Mutating a minibinder against a DUF2294 family protein

The target was a DUF2294 family protein from a candidate division KSB1 bacterium, with this sequence: MLAFFFDPAEWSAEMSNSKTNLEQKISALVADFLEQQLGEHAGSVETFLSGNLATVYARDCFSPGEQALASNETDWRLFHQFKSQQFDSVKFLLKERLEEITGCEVCDIVSAIGPNGMRFEVFTLKKNIDN

The binder began as this sequence: SKKQKYEFKLENGNDSLELEIIDGEDEKKFTFRIKVDGKTITLIIIYDKKTKTYKIAIIDEDGNKVEFEIKEQ

All structures and changes in binding were computed, reflecting how a structure prediction model rated each interface, and none was measured.

The first mutant changed the binder from I to E at position 45, I to L at 58, D to S at 60 and E to D at 72, and predicted affinity decreased against the starting design, which remained the reference, the best design so far. Binder I45 had rested against target P115 and F120, and binder I58 against target T55. The mutant could not be placed with confidence, so its contacts were unknown. A charge beside those nonpolar rings was a plausible cost, though no mutation was isolated.

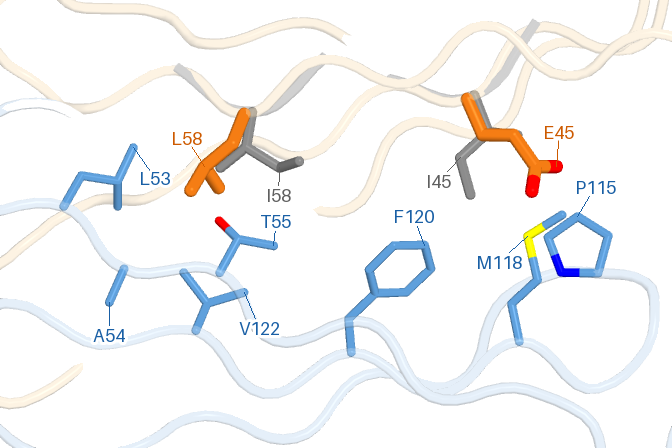
I to E at position 45 and I to L at 58, overlaid on the reference pose, with old side chains gray, new ones orange and target residues, including T55, P115 and F120, blue. Dashes in these pictures mark polar contacts in a single prediction; a bond that most other predictions lack is treated as absent in the text.

Next came Y to H at position 6 and K to R at 65, a pair the calculation disfavored. Binder Y6 had lain against target E73 and W76, while binder K65 made a backbone hydrogen bond to target S50. No reliable pose emerged. Since arginine could in principle keep a backbone bond, the smaller, more polar ring at 6 seemed the likelier cause.

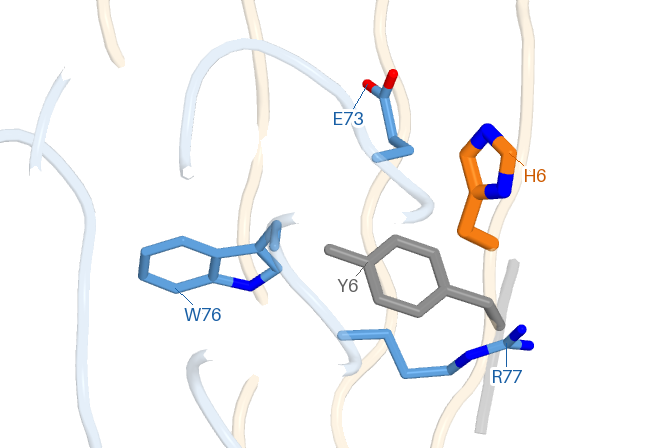
Y to H at position 6, beside target E73, W76 and R77.

A single mutation, I to Q at position 34, lowered predicted affinity. The isoleucine, on the binder's third strand, had packed against target V110, and with glutamine the binder's placement became uncertain. A polar amide was presumably a poor partner for valine, which offers no side-chain hydrogen bond to repay the loss of water.

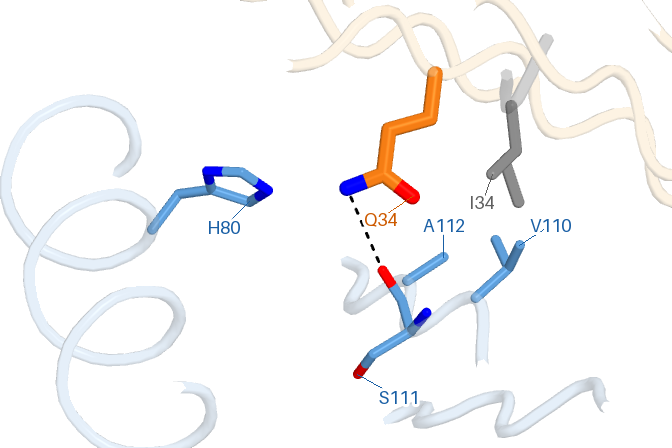
I to Q at position 34, near target V110 and A112.

With E to F at position 11 and L to F at 17, predicted affinity fell. Binder E11 sat in a loop without a steady target contact, and binder L17 only grazed target H80 and A112. Those sparse contacts did not explain the result, and the mutant gave no dependable pose.

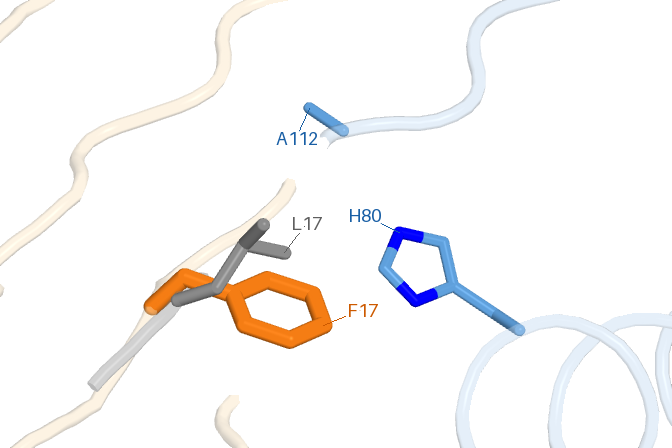
L to F at position 17, overlaid on the reference pose near target H80 and A112.

Changing Y to M at position 54 and I to A at 56 was disfavored by the calculation. From the binder's fifth strand, Y54 had met target P115 and M118, and I56 had met target F120. The new arrangement was uncertain, but giving up a ring and a branched side chain probably thinned the cover over this hydrophobic patch.

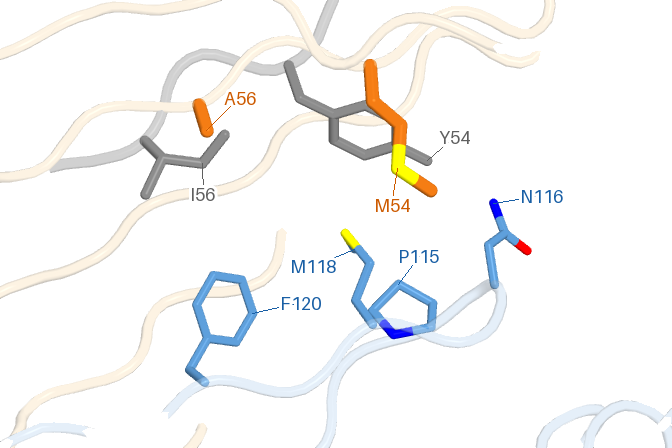
Y to M at position 54 and I to A at 56, with target P115, M118 and F120.

The next mutant combined V to T at position 36, I to A at 45, D to H at 60 and N to A at 64, and its predicted affinity decreased. In the reference, binder V36 touched target D108 and V110, binder I45 covered target P115 and F120, and binder N64 hydrogen bonded to target N52. Alanine could supply neither isoleucine's bulk nor asparagine's amide, but without a trustworthy pose or separate tests, the blame could not be divided.

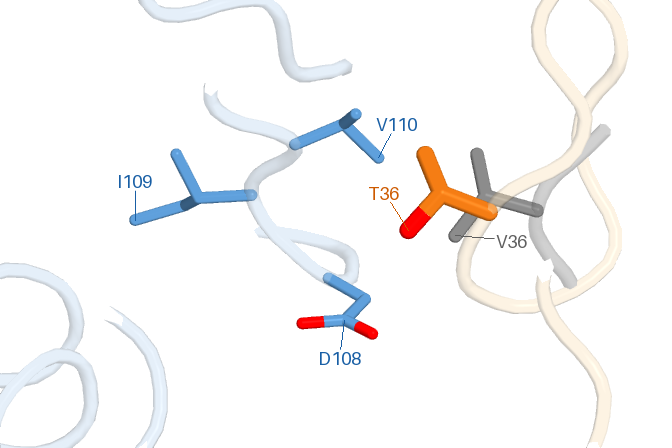
V to T at position 36, overlaid on the reference pose beside target D108 and V110.

Together, N to Q at position 12, F to W at 30, Y to I at 54 and D to N at 60 reduced predicted affinity. Binder F30 and Y54 had both leaned on target P115, whereas binder N12 and D60 made only glancing contacts. Aromatic rings pack well against proline, so reshaping both may have spoiled that fit, although the complex was too uncertain to show it.

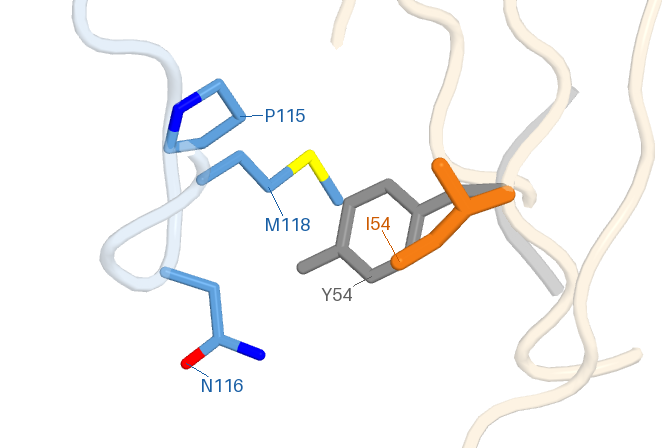
Y to I at position 54, overlaid on the reference pose with target P115, N116 and M118.

G to D at position 24, paired with E to V at 27, was disfavored in the calculation. Neither binder residue had touched the target consistently, and the mutant had no convincing placement. The contacts offered no explanation, though replacing a loop glycine can strain a protein's own fold.

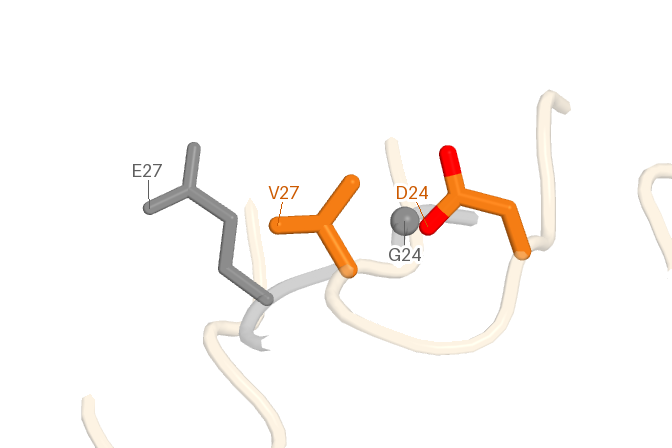
G to D at position 24 and E to V at 27, with no target residue close enough to draw.

After L to G at position 17 and F to I at 68, predicted affinity dropped. Binder F68, on the sixth strand, had nestled against target F48 and Y57, while binder L17 hardly reached the target. With no secure pose, two readings remained open: isoleucine may have filled the aromatic site less well, or glycine may have destabilized the binder's second strand.

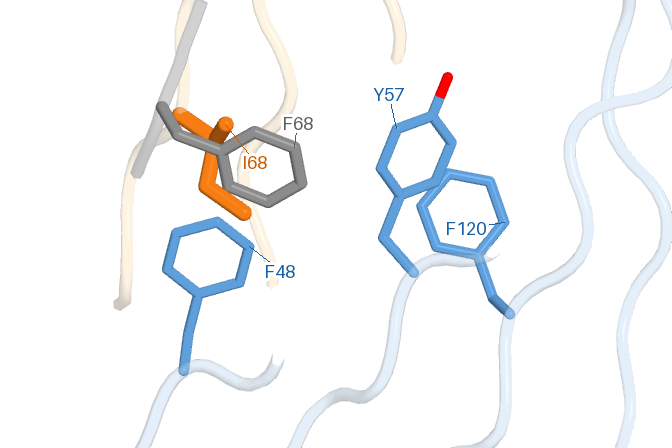
F to I at position 68, overlaid on the reference pose near target F48, Y57 and F120.

A mutant carrying Y to R at position 6, F to Y at 30, Y to E at 54 and I to V at 70 had lower predicted affinity than the reference, still the starting design. Charges replaced the rings that had met target W76 from position 6, and target P115 and M118 from position 54. The side chain facing target Y57 also shrank. Lost nonpolar packing was a reasonable inference, but the new contacts could not be established.

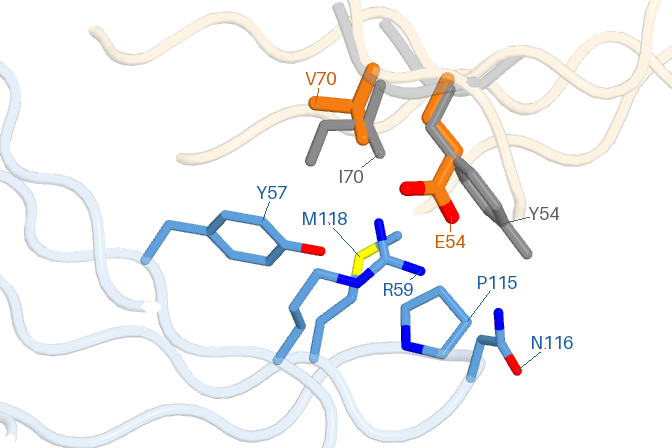
Y to E at position 54 and I to V at 70, overlaid on the reference pose with target Y57, P115 and M118.

Then came D to N at position 60 alone, and predicted affinity increased greatly, making this mutant the reference. The aspartate had only brushed target N52 and L53. The asparagine hydrogen bonded to target N52 and T124 and packed against L53. Elsewhere, binder D62 gained a hydrogen bond to target N52, while binder F32 lost contact with target I113 and G114.

Asparagine is about the size of aspartate, but it is neutral and can donate hydrogen bonds as well as accept them, which probably suited a site mixing polar groups with a leucine. The same mutation had appeared in a disfavored mutant, where the changes at 12, 30 and 54 apparently outweighed it. Serine and histidine at 60 had been tried only in combinations, so their own effects were unknown.

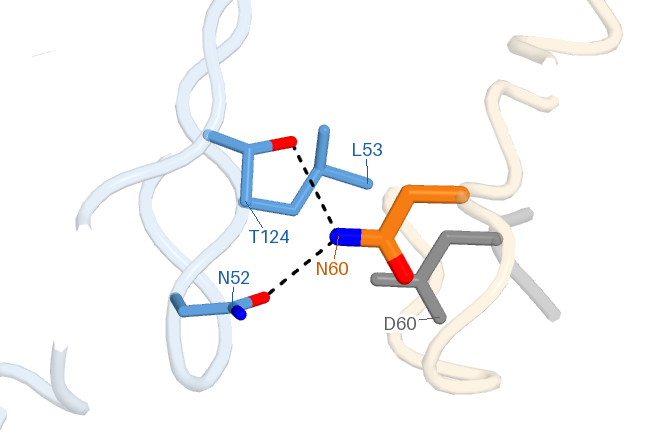
D to N at position 60, with target N52, L53 and T124.

On this background, L to I at position 19, I to T at 41, T to R at 53 and N to E at 64 sharply decreased predicted affinity. Binder L19 had contacted target W76, and binder I41 target V110 and V122. Binder N64 had touched target S50 and hydrogen bonded to N52, while binder T53 had no steady partner. The mutant could not be positioned reliably. A hydroxyl among the valines and an added negative charge near binder D62 were both possible liabilities.

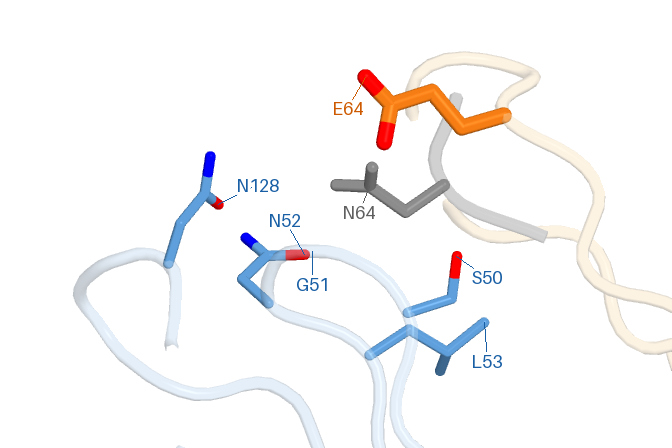
N to E at position 64, overlaid on the reference pose near target S50, N52 and L53.

K to E at position 9, with I to V at 58, was favored by the calculation, and both mutations entered the reference. Binder K9 had barely reached target R77, whereas E9 made a backbone hydrogen bond to target Q81. Along the same target helix, binder Y6 gained contact with R77, and binder F8 with H80 and Q81. The smaller V58 kept target L53 and T55 but gave up V122. Binder L17 also lost target H80, and binder F32 lost target W76. Closer seating along the helix may have outweighed those losses, but neither mutation could be credited alone.

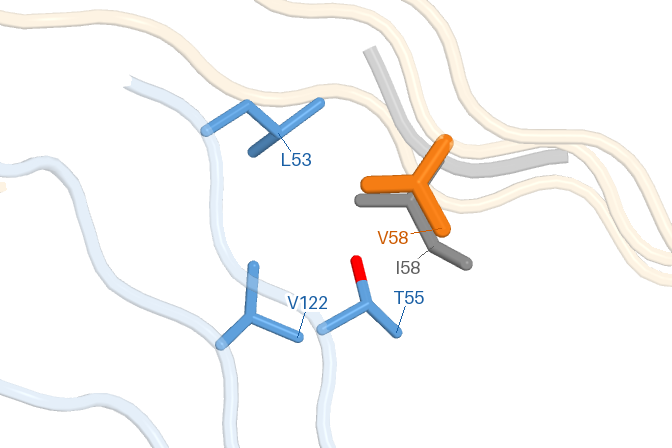
I to V at position 58, with target L53, T55 and V122.

F to I at position 32 and N to K at 64 brought a large decrease in predicted affinity. Binder F32 had spanned target H80 on the helix and A112 and G114 on a strand, a reach that isoleucine probably lacked. Lysine removed the amide that bonded to target N52. No credible pose was found, and either loss could have mattered. Every replacement of binder N64 had been disfavored, though always alongside other mutations.

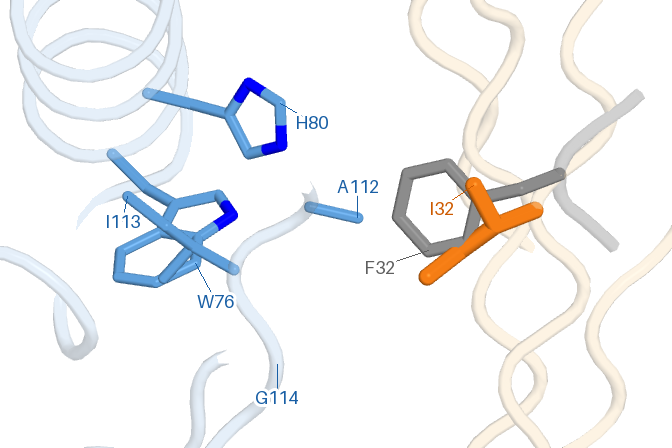
F to I at position 32, among target W76, H80, A112 and G114.

With D to N at position 15, R to Y at 33, T to I at 53 and V to I at 66, predicted affinity rose, and all four were carried forward. Binder D15 had sat near the like charge of target D108, and N15 hydrogen bonded to it instead. Binder V66 had touched target F48, while the larger I66 also reached L49, S50, L53 and A54. Binder N64 gained contact with target L53, and binder D37 lost target C107. Positions 33 and 53 had no steady target contact before or after. Relieved repulsion and broader packing were the likeliest explanations, though their shares were unknown.

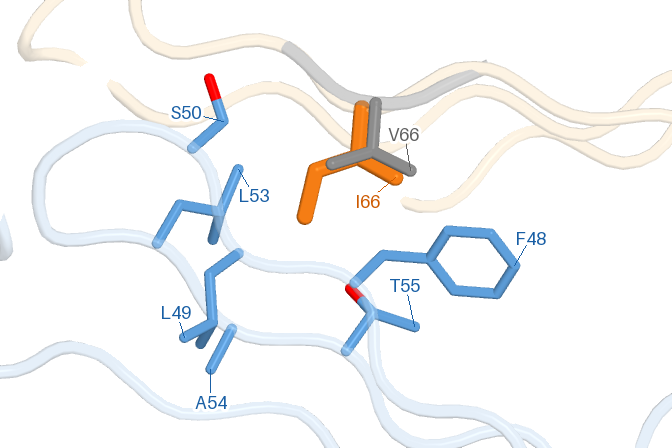
V to I at position 66, with target F48, L49, S50, L53 and A54.

V to T at position 58 and I to N at 70 were strongly disfavored by the calculation, leaving the reference unchanged. Binder V58 had rested on target L53 and T55, and binder I70 on target Y57 and M118. The mutant's binding arrangement was unresolved. Both mutations roughly preserved size while adding polarity, suggesting that at least one of these sites needed a nonpolar side chain.

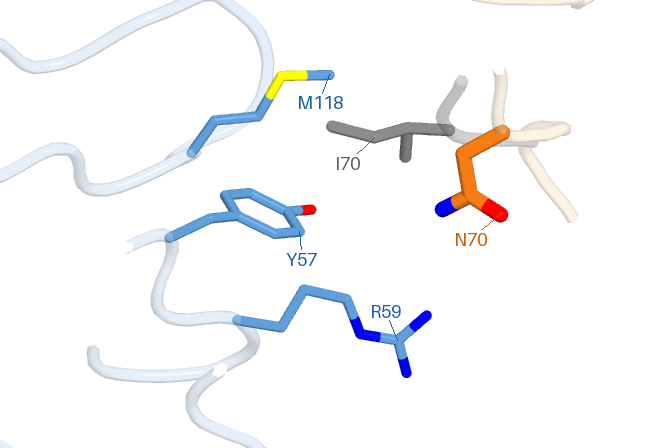
I to N at position 70, overlaid on the reference pose near target Y57, R59 and M118.

The best design overall therefore carried K to E at position 9, D to N at 15, R to Y at 33, T to I at 53, I to V at 58, D to N at 60 and V to I at 66. Its interface was confidently modelled, and its predicted affinity was far above that of the start. Its sequence was: SKKQKYEFELENGNNSLELEIIDGEDEKKFTFYIKVDGKTITLIIIYDKKTKIYKIAVINEDGNKIEFEIKEQ

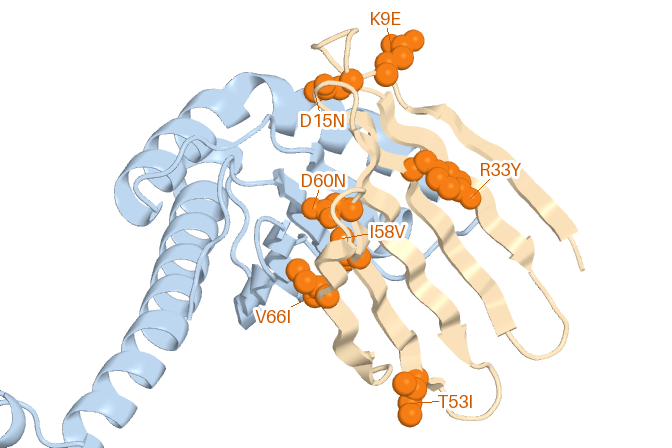
The whole final complex, with the target pale blue, the binder pale orange and side chains that differ from the start as orange spheres.

What the predictions favored against this target was, first, a broad hydrophobic face over its strands. Binder I34 and I41 covered the region of target V110 and V122, and binder L43, I45 and I56 gathered around target F120. Binder V58 and I66 met target L53, and binder I70 met target Y57 and M118. Aromatic rings completed the face: binder F30 and Y54 at target P115, binder F68 at target F48 and Y57, and binder Y6, F8 and F32 along the target helix bearing R77 and H80.

Beside that face, the predictions favored neutral hydrogen-bonding side chains, with asparagine at 60 and 64 facing target N52 and at 15 facing target D108, supported by backbone bonds from binder positions 9 and 65 to target Q81 and S50. They generally disfavored polar or charged groups in the hydrophobic face and the loss of its rings, and they suggested avoiding aspartate at 60 and probably at 15. The firmest preferences, each isolated by a single mutation, were for nonpolar isoleucine at 34 and asparagine at 60; the rest were inferred from combined mutations and modelled contacts.